# Mutations in a nanobody designed against an EthD family reductase

The target, an EthD family reductase from Actinomycetes: MTVRTIALFSRRPGMSFAQFDDYWRETHAPLAAKVPGVVQYIQRHVVPQGDAGEPDNAFGIDGIAVLDYESAEAMEAGWASPDGQKALDDVPNFLGQHYVVVLEDYVVVPES

The starting nanobody, numbered sequentially along its chain: EVQLVESGGGLVQAGGSLRLSCVASGITIRFRWLAWYRQPPGNERDWVATILNSNTYYADSVKGRFTVSRDNAKNTLYLQMNSLEPEDTATYYCWDFNNPIWGQGTLVTVSS

Modelled complex:
């Protein structure tokens, strides 16, 4: 059974949003892309607002990662693997708080 | 500082039961992505069970025999192991996705 997760997170204290956004795309993404067992991995970048170029939302969210796995076993094996460990070891370099939630879709309007 | 300390291992006859504990400090385990892994003698570490929020997942080899749970008041993760088999002999580890450092584990030996 496939597993879908969403990670919601804020950037590491002391980073500007631009520094965080670049790090996530350029440095972390290649590490995360090597994690085995992932069916789909989408980074969803918050669009900065106003002249300051910063996110402006009530929850302090700087980014969202959506990951689908073939199974719970694949999910755990991927993160416990050497490549998974390298990606997790990188997380404190750019993330502050982060939370993972398991999702189940209820499709109201299907893709066309 | 986050610490997870495993206990409850021991020698048990095939068909017996044990309950493992993983006491956490430095975090609150509620809503946390936590897992049990095991390392059989001379082998690699294998995934056993996961609790992520209210969702639980099990490796096929333990499904129906093992139950993962958490006690938020005691900040403790449990693994109830029933119908133990000699193949369950391993050092068991609890693992926190947010702090993916392996501890000493707790040894379970299942005699035939």
């Amino acid at each position: 059974m496939t597993v879908r997760t969403i990670a919601l997170f804020s950037r590491r204290p002391g980073m500007s949003f631009a520094q965080f956004d670049d790090y996530w795309r350029e440095t972390h993404a290649p590490l995360a892309a090597k994690v085995p067992g992932v069916v789909q991995y989408i980074q969803r970048h918050v669009v900065p607002q106003g002249d300051a170029g910063e996110p402006d939302n009530a929850f302090g969210i700087d980014g969202i990662a959506v990951l689908d796995y073939e199974s719970a076993e694949a999910m755990e094996a991927g993160w416990a693997s050497p490549d998974g460990q390298k990606a997790l070891d990188d997380v404190p370099n750019f993330l502050g708080q982060h939370y993972v939630v398991v999702l189940e879709d209820y499709v109201v309007v299907p893709e066309s | 500082e986050v610490q997870l300390v495993e206990s409850g291992g021991g020698l048990v006859q095939a068909g017996g039961s044990l309950r493992l504990s993983c006491v956490a400090s430095g975090i609150t385990i509620r809503f946390r992505w936590l897992a049990w892994y095991r390392q059989p003698p001379g082998n690699e570490r294998d995934w056993v069970a996961t609790i992520l929020n209210s969702n639980t997942y099990y490796a096929d080899s333990v499904k129906g025999r093992f139950t993962v749970s958490r006690d938020n008041a005691k900040n403790t993760l449990y693994l109830q192991m029933n119908s133990l088999e000699p193949e369950d002999t391993a050092t068991y580890y609890c693992w926190d996705f947010n702090n993916p450092i392996w501890g000493q584990g707790t040894l379970v030996t299942v005699s035939s």

All structures and effects below were computed with a structural model and, though plausible, have not been confirmed by experiment.

## Design 1: p.Trp33Arg

Arginine replaced Trp33 in the nanobody's CDR1 loop, where the indole lay against the target's Met75, Glu76, Trp79 and Val100 and hydrogen-bonded to Glu76. The variant was predicted to bind far more weakly, so the starting sequence remained the working design. No reliable bound arrangement emerged. Arginine could in principle pair with the glutamate, but it probably could not replace a broad ring among nonpolar neighbours.

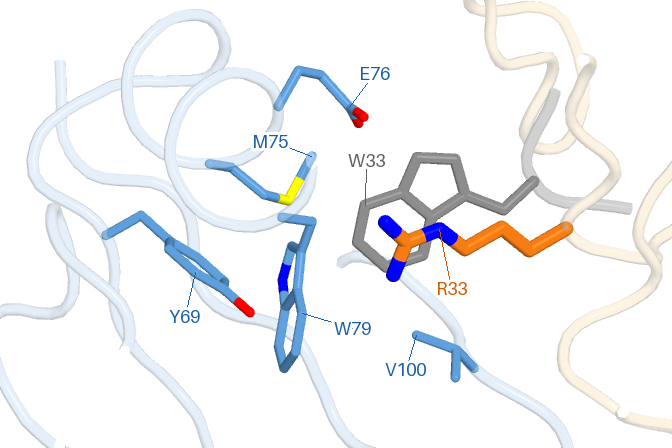
The p.Trp33Arg mutation, with the old side chain in gray, the new one in orange and target residues Tyr69, Met75, Glu76, Trp79 and Val100 in blue. Here and below, any dashes link polar atoms that lie close in one sampled model; a bond that most other predictions lack is treated as absent in the text.

## Design 2: p.Thr50His

Thr50 in CDR2, which touched the target's Glu76 and formed a hydrogen bond with it, became histidine. The modelled interaction got much weaker, and threonine was kept. The nanobody could not be placed with confidence. An imidazole may have been too bulky to reproduce the bond made by the compact threonine.

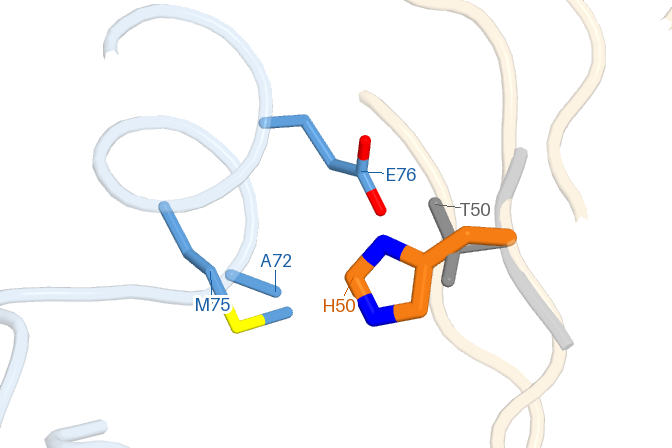
The p.Thr50His variant laid onto the earlier design's pose, near target residues Ala72, Met75 and Glu76.

## Design 3: p.Phe97Tyr

This mutation added a hydroxyl to Phe97 in CDR3, whose ring rested on the target's Trp79 and Leu88. It was predicted to impair binding severely and was dropped. The geometry of the complex became uncertain, but a plausible cost was the burial of a polar group in a hydrophobic patch.

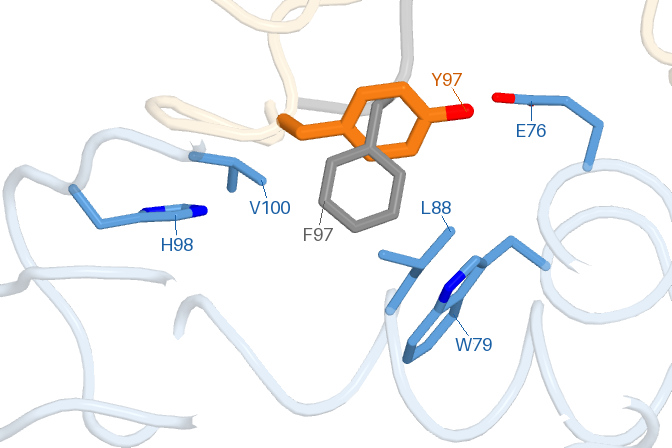
The p.Phe97Tyr site, with target residues including Trp79, Leu88 and His98.

## Design 4: p.Phe97Leu

Leucine was tried at the same position, exchanging the ring beside the target's Trp79 and Leu88 for a branched aliphatic group. By the model, this design was far less likely to bind, and Phe97 stayed. Again there was no dependable pose. Together, the two substitutions suggested that the site needed both the shape and the nonpolar character of a phenyl ring.

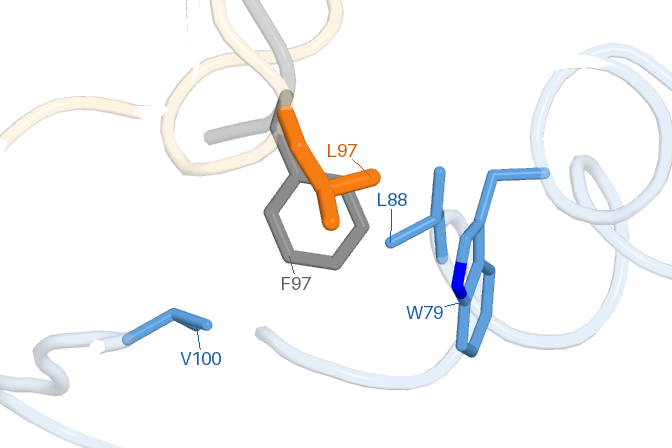
The p.Phe97Leu mutation beside the target's Trp79, Leu88 and Val100.

## Design 5: p.Leu52Ala

Leu52 in CDR2, which covered Val100 and Val102 on a strand of the target, was shortened to alanine. Predicted binding was much worse, so the working design did not change. The model gave no trustworthy contacts, though a lone methyl group presumably could not reach across the valines.

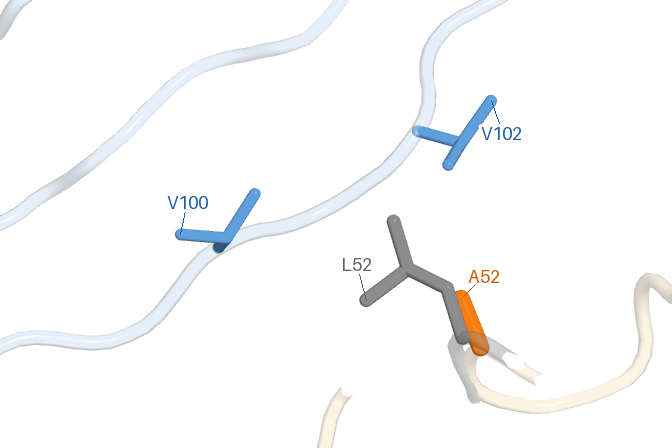
The p.Leu52Ala variant superimposed on the earlier pose, with the target's Val100 and Val102.

## Design 6: p.Leu52Gly

Glycine at nanobody position 52 removed altogether the side chain that met the target's Val100 and Val102. The modelled interaction weakened sharply, and leucine was retained. The binding mode was unresolved. Lost hydrophobic contact was again the likely cause, perhaps compounded by a more flexible loop.

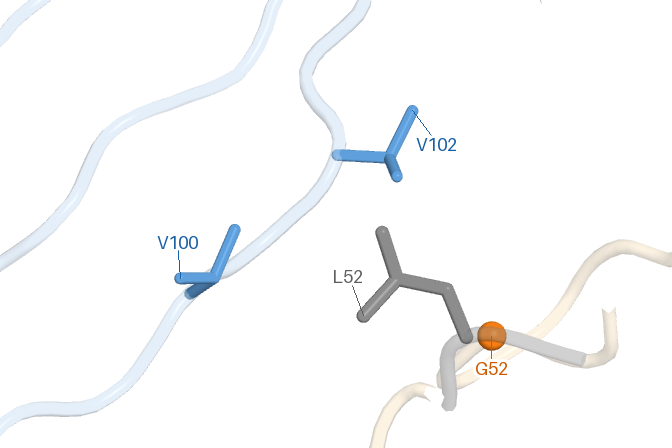
The p.Leu52Gly variant laid onto the earlier pose, beside target residues Val100 and Val102.

## Design 7: p.Leu52Arg

Replacing Leu52 with arginine offered the same target valines a long, charged side chain. This variant was predicted to bind far worse and was set aside. It yielded no convincing complex. Length alone apparently did not suffice: all three replacements were consistent with a need for nonpolar bulk here.

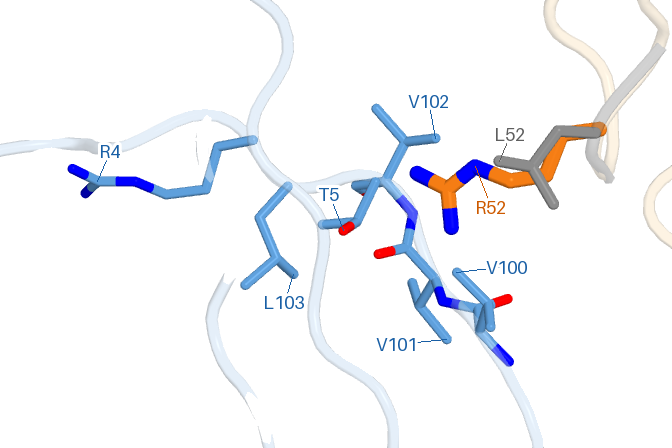
The p.Leu52Arg variant overlaid on the earlier pose, with target residues including Arg4, Val100 and Val102.

## Design 8: p.Tyr57Phe

Tyr57 in CDR2, which leaned on Ala72 in a target helix, was changed to phenylalanine. The mutation was predicted to improve binding, and this variant became the working design. Phe57 kept the Ala72 contact and also reached the target's Val3 and Val102, while the nanobody's Asn53 gained contact with target Tyr99. Without its hydroxyl, the ring probably settled more easily among these nonpolar residues.

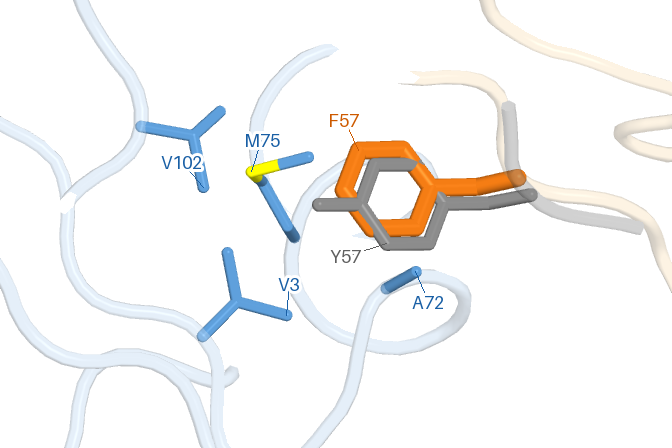
The p.Tyr57Phe mutation among target residues Val3, Ala72, Met75 and Val102.

## Design 9: p.Pro100Asn

In the working design, Pro100 of CDR3 touched the target's Leu88; it was replaced with asparagine. The result was predicted to bind much more tightly, and the mutation was carried forward alongside p.Tyr57Phe.

Asn100 still met Leu88 and added hydrogen bonds to the target's Gln85 and Asp89. In the nanobody framework, Trp102 gained a hydrogen bond to Gln85, and Tyr37 packed against target Glu76. The nanobody's Asn98 traded a bond to the side chain of target His98 for one to its backbone. The small amide seemed well matched to this polar stretch of helix, although releasing proline's backbone constraint may also have helped.

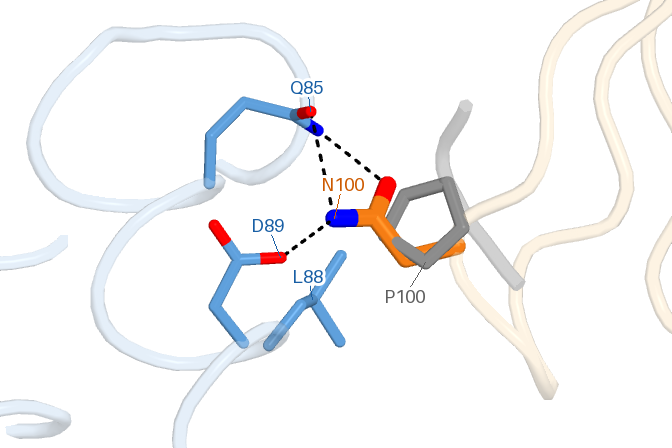
The p.Pro100Asn mutation facing the target's Gln85, Leu88 and Asp89.

## Design 10: p.Asn100Met

Methionine took the place of the new Asn100, which bonded to the target's Gln85 and Asp89 and touched Leu88. The modelled interaction became far weaker, so asparagine stayed. Met100 kept only the Leu88 contact, and the nanobody's Tyr37, Asn53 and Trp95 each lost some packing. A thioether cannot donate hydrogen bonds, which probably accounted for much of the decline.

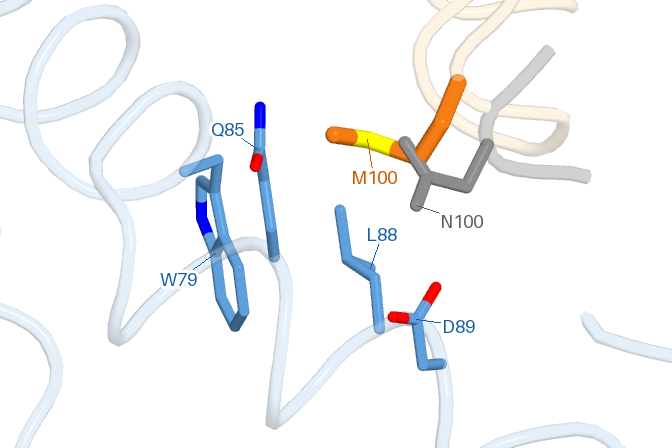
The p.Asn100Met site, with target residues Trp79, Gln85, Leu88 and Asp89.

## Design 11: p.Ala35Lys

Ala35 in CDR1, which only grazed the target's Glu76, was changed to lysine. The model rated this design far less likely to bind, and it was discarded. Lys35 formed a salt bridge with Glu76, and nanobody Trp95 gained contact with target Ala80. However, the nanobody's Trp33 lost its hydrogen bond to Glu76 and its packing on Glu76 and Trp79. The ion pair apparently came at the price of crowding a more valuable neighbour.

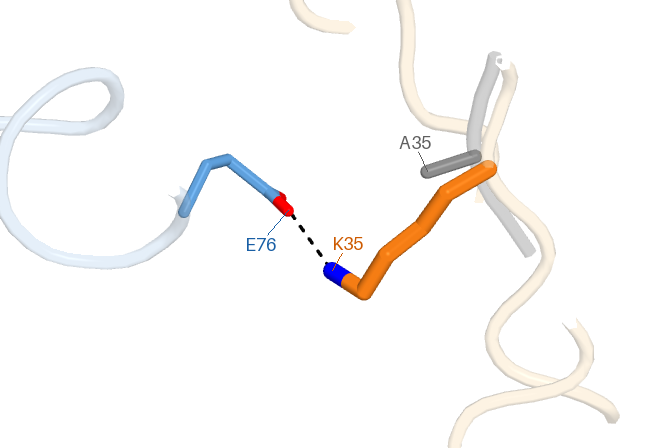
The p.Ala35Lys mutation next to the target's Glu76.

## Design 12: p.Phe57Val

Valine was substituted for Phe57, the CDR2 ring spanning the target's Val3, Ala72 and Val102. Binding was predicted to be greatly impaired, and the working design kept phenylalanine. Val57 touched only Ala72. Although hydrophobic, it seemed too short to bridge from the helix to the strands.

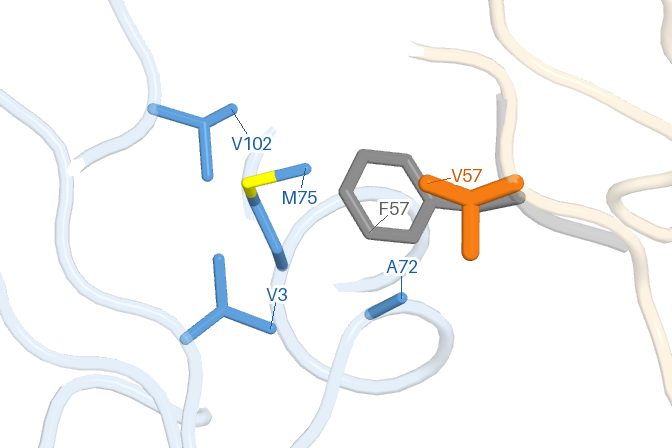
The p.Phe57Val site, with the target's Val3, Ala72, Met75 and Val102.

## Design 13: p.Phe31Trp

Phe31 in CDR1, lying against the target's Tyr99, was enlarged to tryptophan. Predicted binding was about the same, and the mutation was not adopted. Trp31 met the same tyrosine and found no other partner, so its extra ring surface probably went unused.

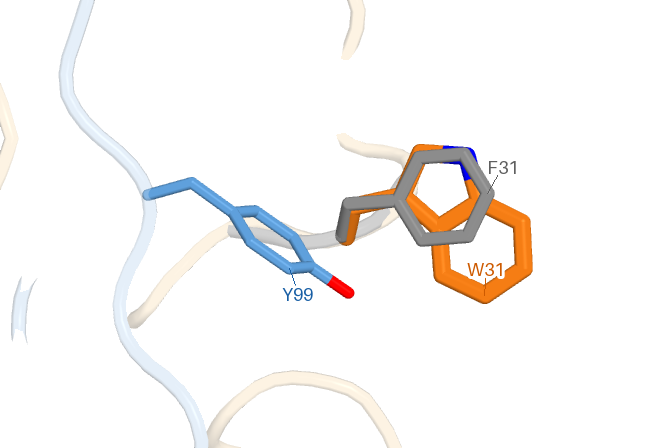
The p.Phe31Trp mutation beside target residue Tyr99.

## Design 14: p.Asn100Lys

Lysine replaced Asn100, the CDR3 partner of the target's Gln85, Leu88 and Asp89. The variant was predicted to bind much more weakly and was not kept. Lys100 bonded to Gln85, touched Leu88 and made a salt bridge with Asp89. Elsewhere, nanobody Tyr37 lost its packing on target Glu76 and Ala80, and nanobody Trp95 parted from target Trp79. As with methionine, accommodating a longer chain may have disturbed the surrounding fit.

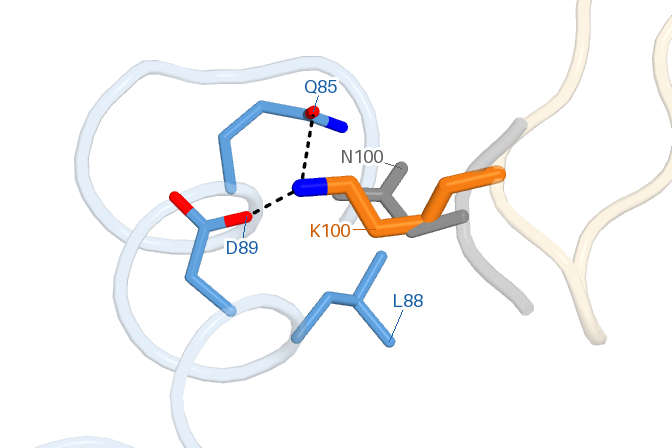
The p.Asn100Lys mutation with target residues Gln85, Leu88 and Asp89.

## Design 15: p.Asn98Gln

Asn98 in CDR3, which contacted the target's His98 through packing and hydrogen bonds involving backbone atoms, was lengthened to glutamine. The modelled interaction was essentially unchanged, and asparagine remained. Gln98 preserved the packing without the hydrogen bonds, suggesting that those bonds contributed little overall.

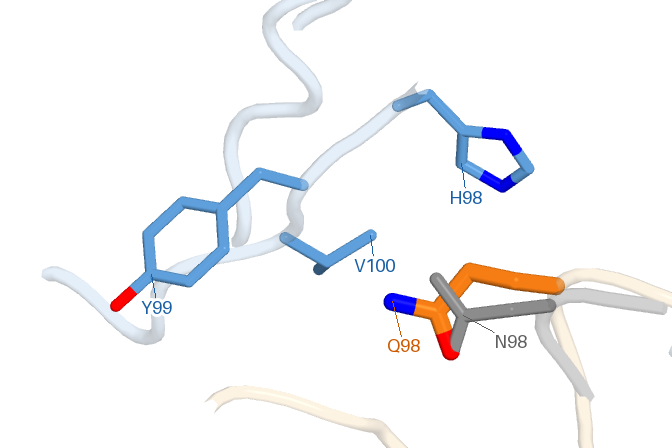
The p.Asn98Gln site near the target's His98, Tyr99 and Val100.

## Design 16: p.Ala35Leu

The nanobody's Ala35, scarcely in contact with target Glu76, was this time exchanged for leucine. The mutation was predicted to impair binding heavily, so alanine was retained. Leu35 pressed on Glu76 and nanobody Trp95 reached target Ala80, but framework Tyr37 lost its packing and side-chain hydrogen bond with Glu76. The bond from nanobody Trp102 to target Gln85 also disappeared. Since charged and nonpolar replacements both disrupted their neighbours, size was the likely problem.

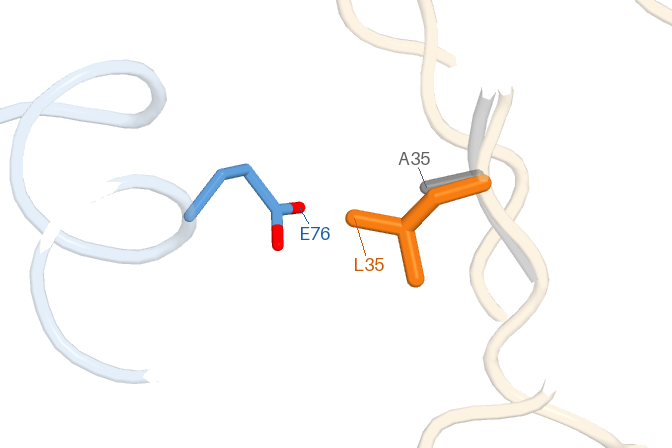
The p.Ala35Leu mutation beside target residue Glu76.

## Design 17: p.Phe31Ile

Isoleucine replaced the CDR1 ring of Phe31, which rested on the target's Tyr99. By the model, the variant was about as likely to bind, and the working design stood. Ile31 maintained contact with Tyr99, although nanobody Asn53 lost its own. Aromatic character thus appeared dispensable at position 31.

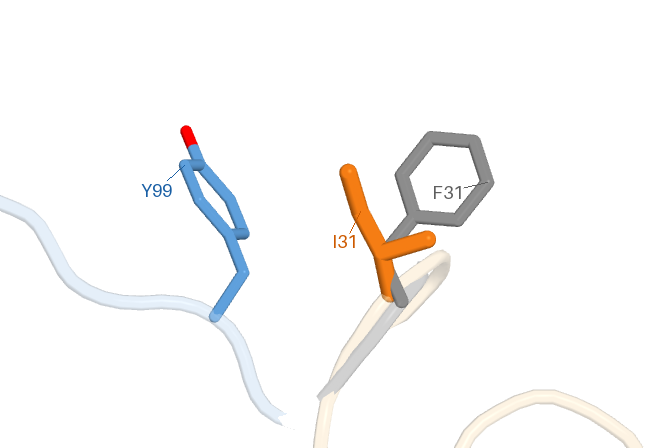
The p.Phe31Ile mutation next to the target's Tyr99.

## Design 18: p.Phe57Trp

Phe57 in CDR2, seated on the target's Val3, Ala72 and Val102, became tryptophan. The design was predicted to bind about equally well, and phenylalanine was kept. Trp57 exchanged target Val3 for Met75, while the nanobody's Phe31 and Asn53 lost packing on target Tyr99, as did Tyr37 on target Glu76. The larger ring still spanned the patch, and its gains and losses may have cancelled.

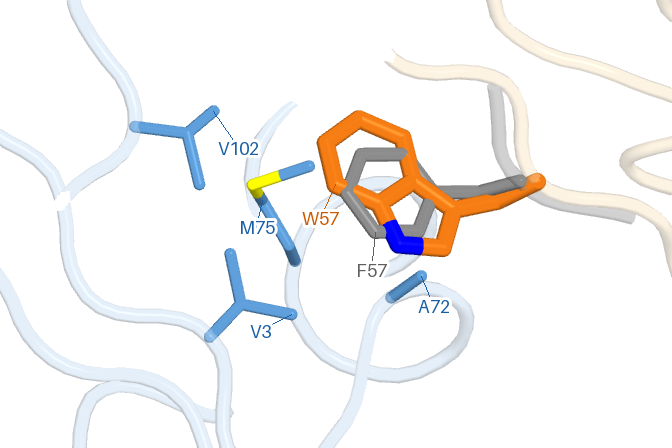
The p.Phe57Trp mutation among target residues Val3, Ala72, Met75 and Val102.

## The resulting design: p.Tyr57Phe/p.Pro100Asn

The best design overall was design 9, carrying p.Tyr57Phe/p.Pro100Asn. It was predicted to bind far better than the starting nanobody, and its interface was modelled with confidence.

Its sequence: EVQLVESGGGLVQAGGSLRLSCVASGITIRFRWLAWYRQPPGNERDWVATILNSNTFYADSVKGRFTVSRDNAKNTLYLQMNSLEPEDTATYYCWDFNNNIWGQGTLVTVSS

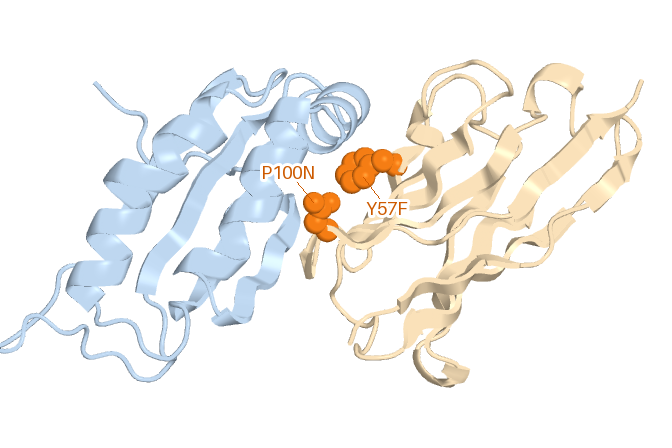
The whole final complex, with the target in pale blue, the nanobody in pale orange and the side chains changed by p.Tyr57Phe/p.Pro100Asn as orange spheres.

## What this target wanted from a binder

The predictions favored well-fitted hydrophobic side chains at the heart of the interface: nanobody Trp33 against target Met75, Trp79 and Val100, nanobody Phe97 against target Trp79 and Leu88, and nanobody Leu52 over target Val100 and Val102. Position 57 did best with an aromatic ring lacking a hydroxyl, either phenylalanine or tryptophan.

For the target's acidic residues, the model preferred neutral hydrogen-bond donors. The nanobody's Trp33, Tyr37 and Thr50 surrounded Glu76, with a small Ala35 apparently leaving them room, while Asn100 engaged target Asp89 and Gln85. Nanobody positions 31 and 98 tolerated the substitutions tried. Its Tyr37, Trp47 and Trp95 were among the contacts never mutated, so their importance remained untested.

The predictions argued against shrinking the side chains at nanobody positions 52, 57 and 97, adding polarity to the hydrophobic contacts, enlarging positions 35 or 50, and placing a long chain at position 100. They also disfavored salt bridges that were gained at the expense of existing packing.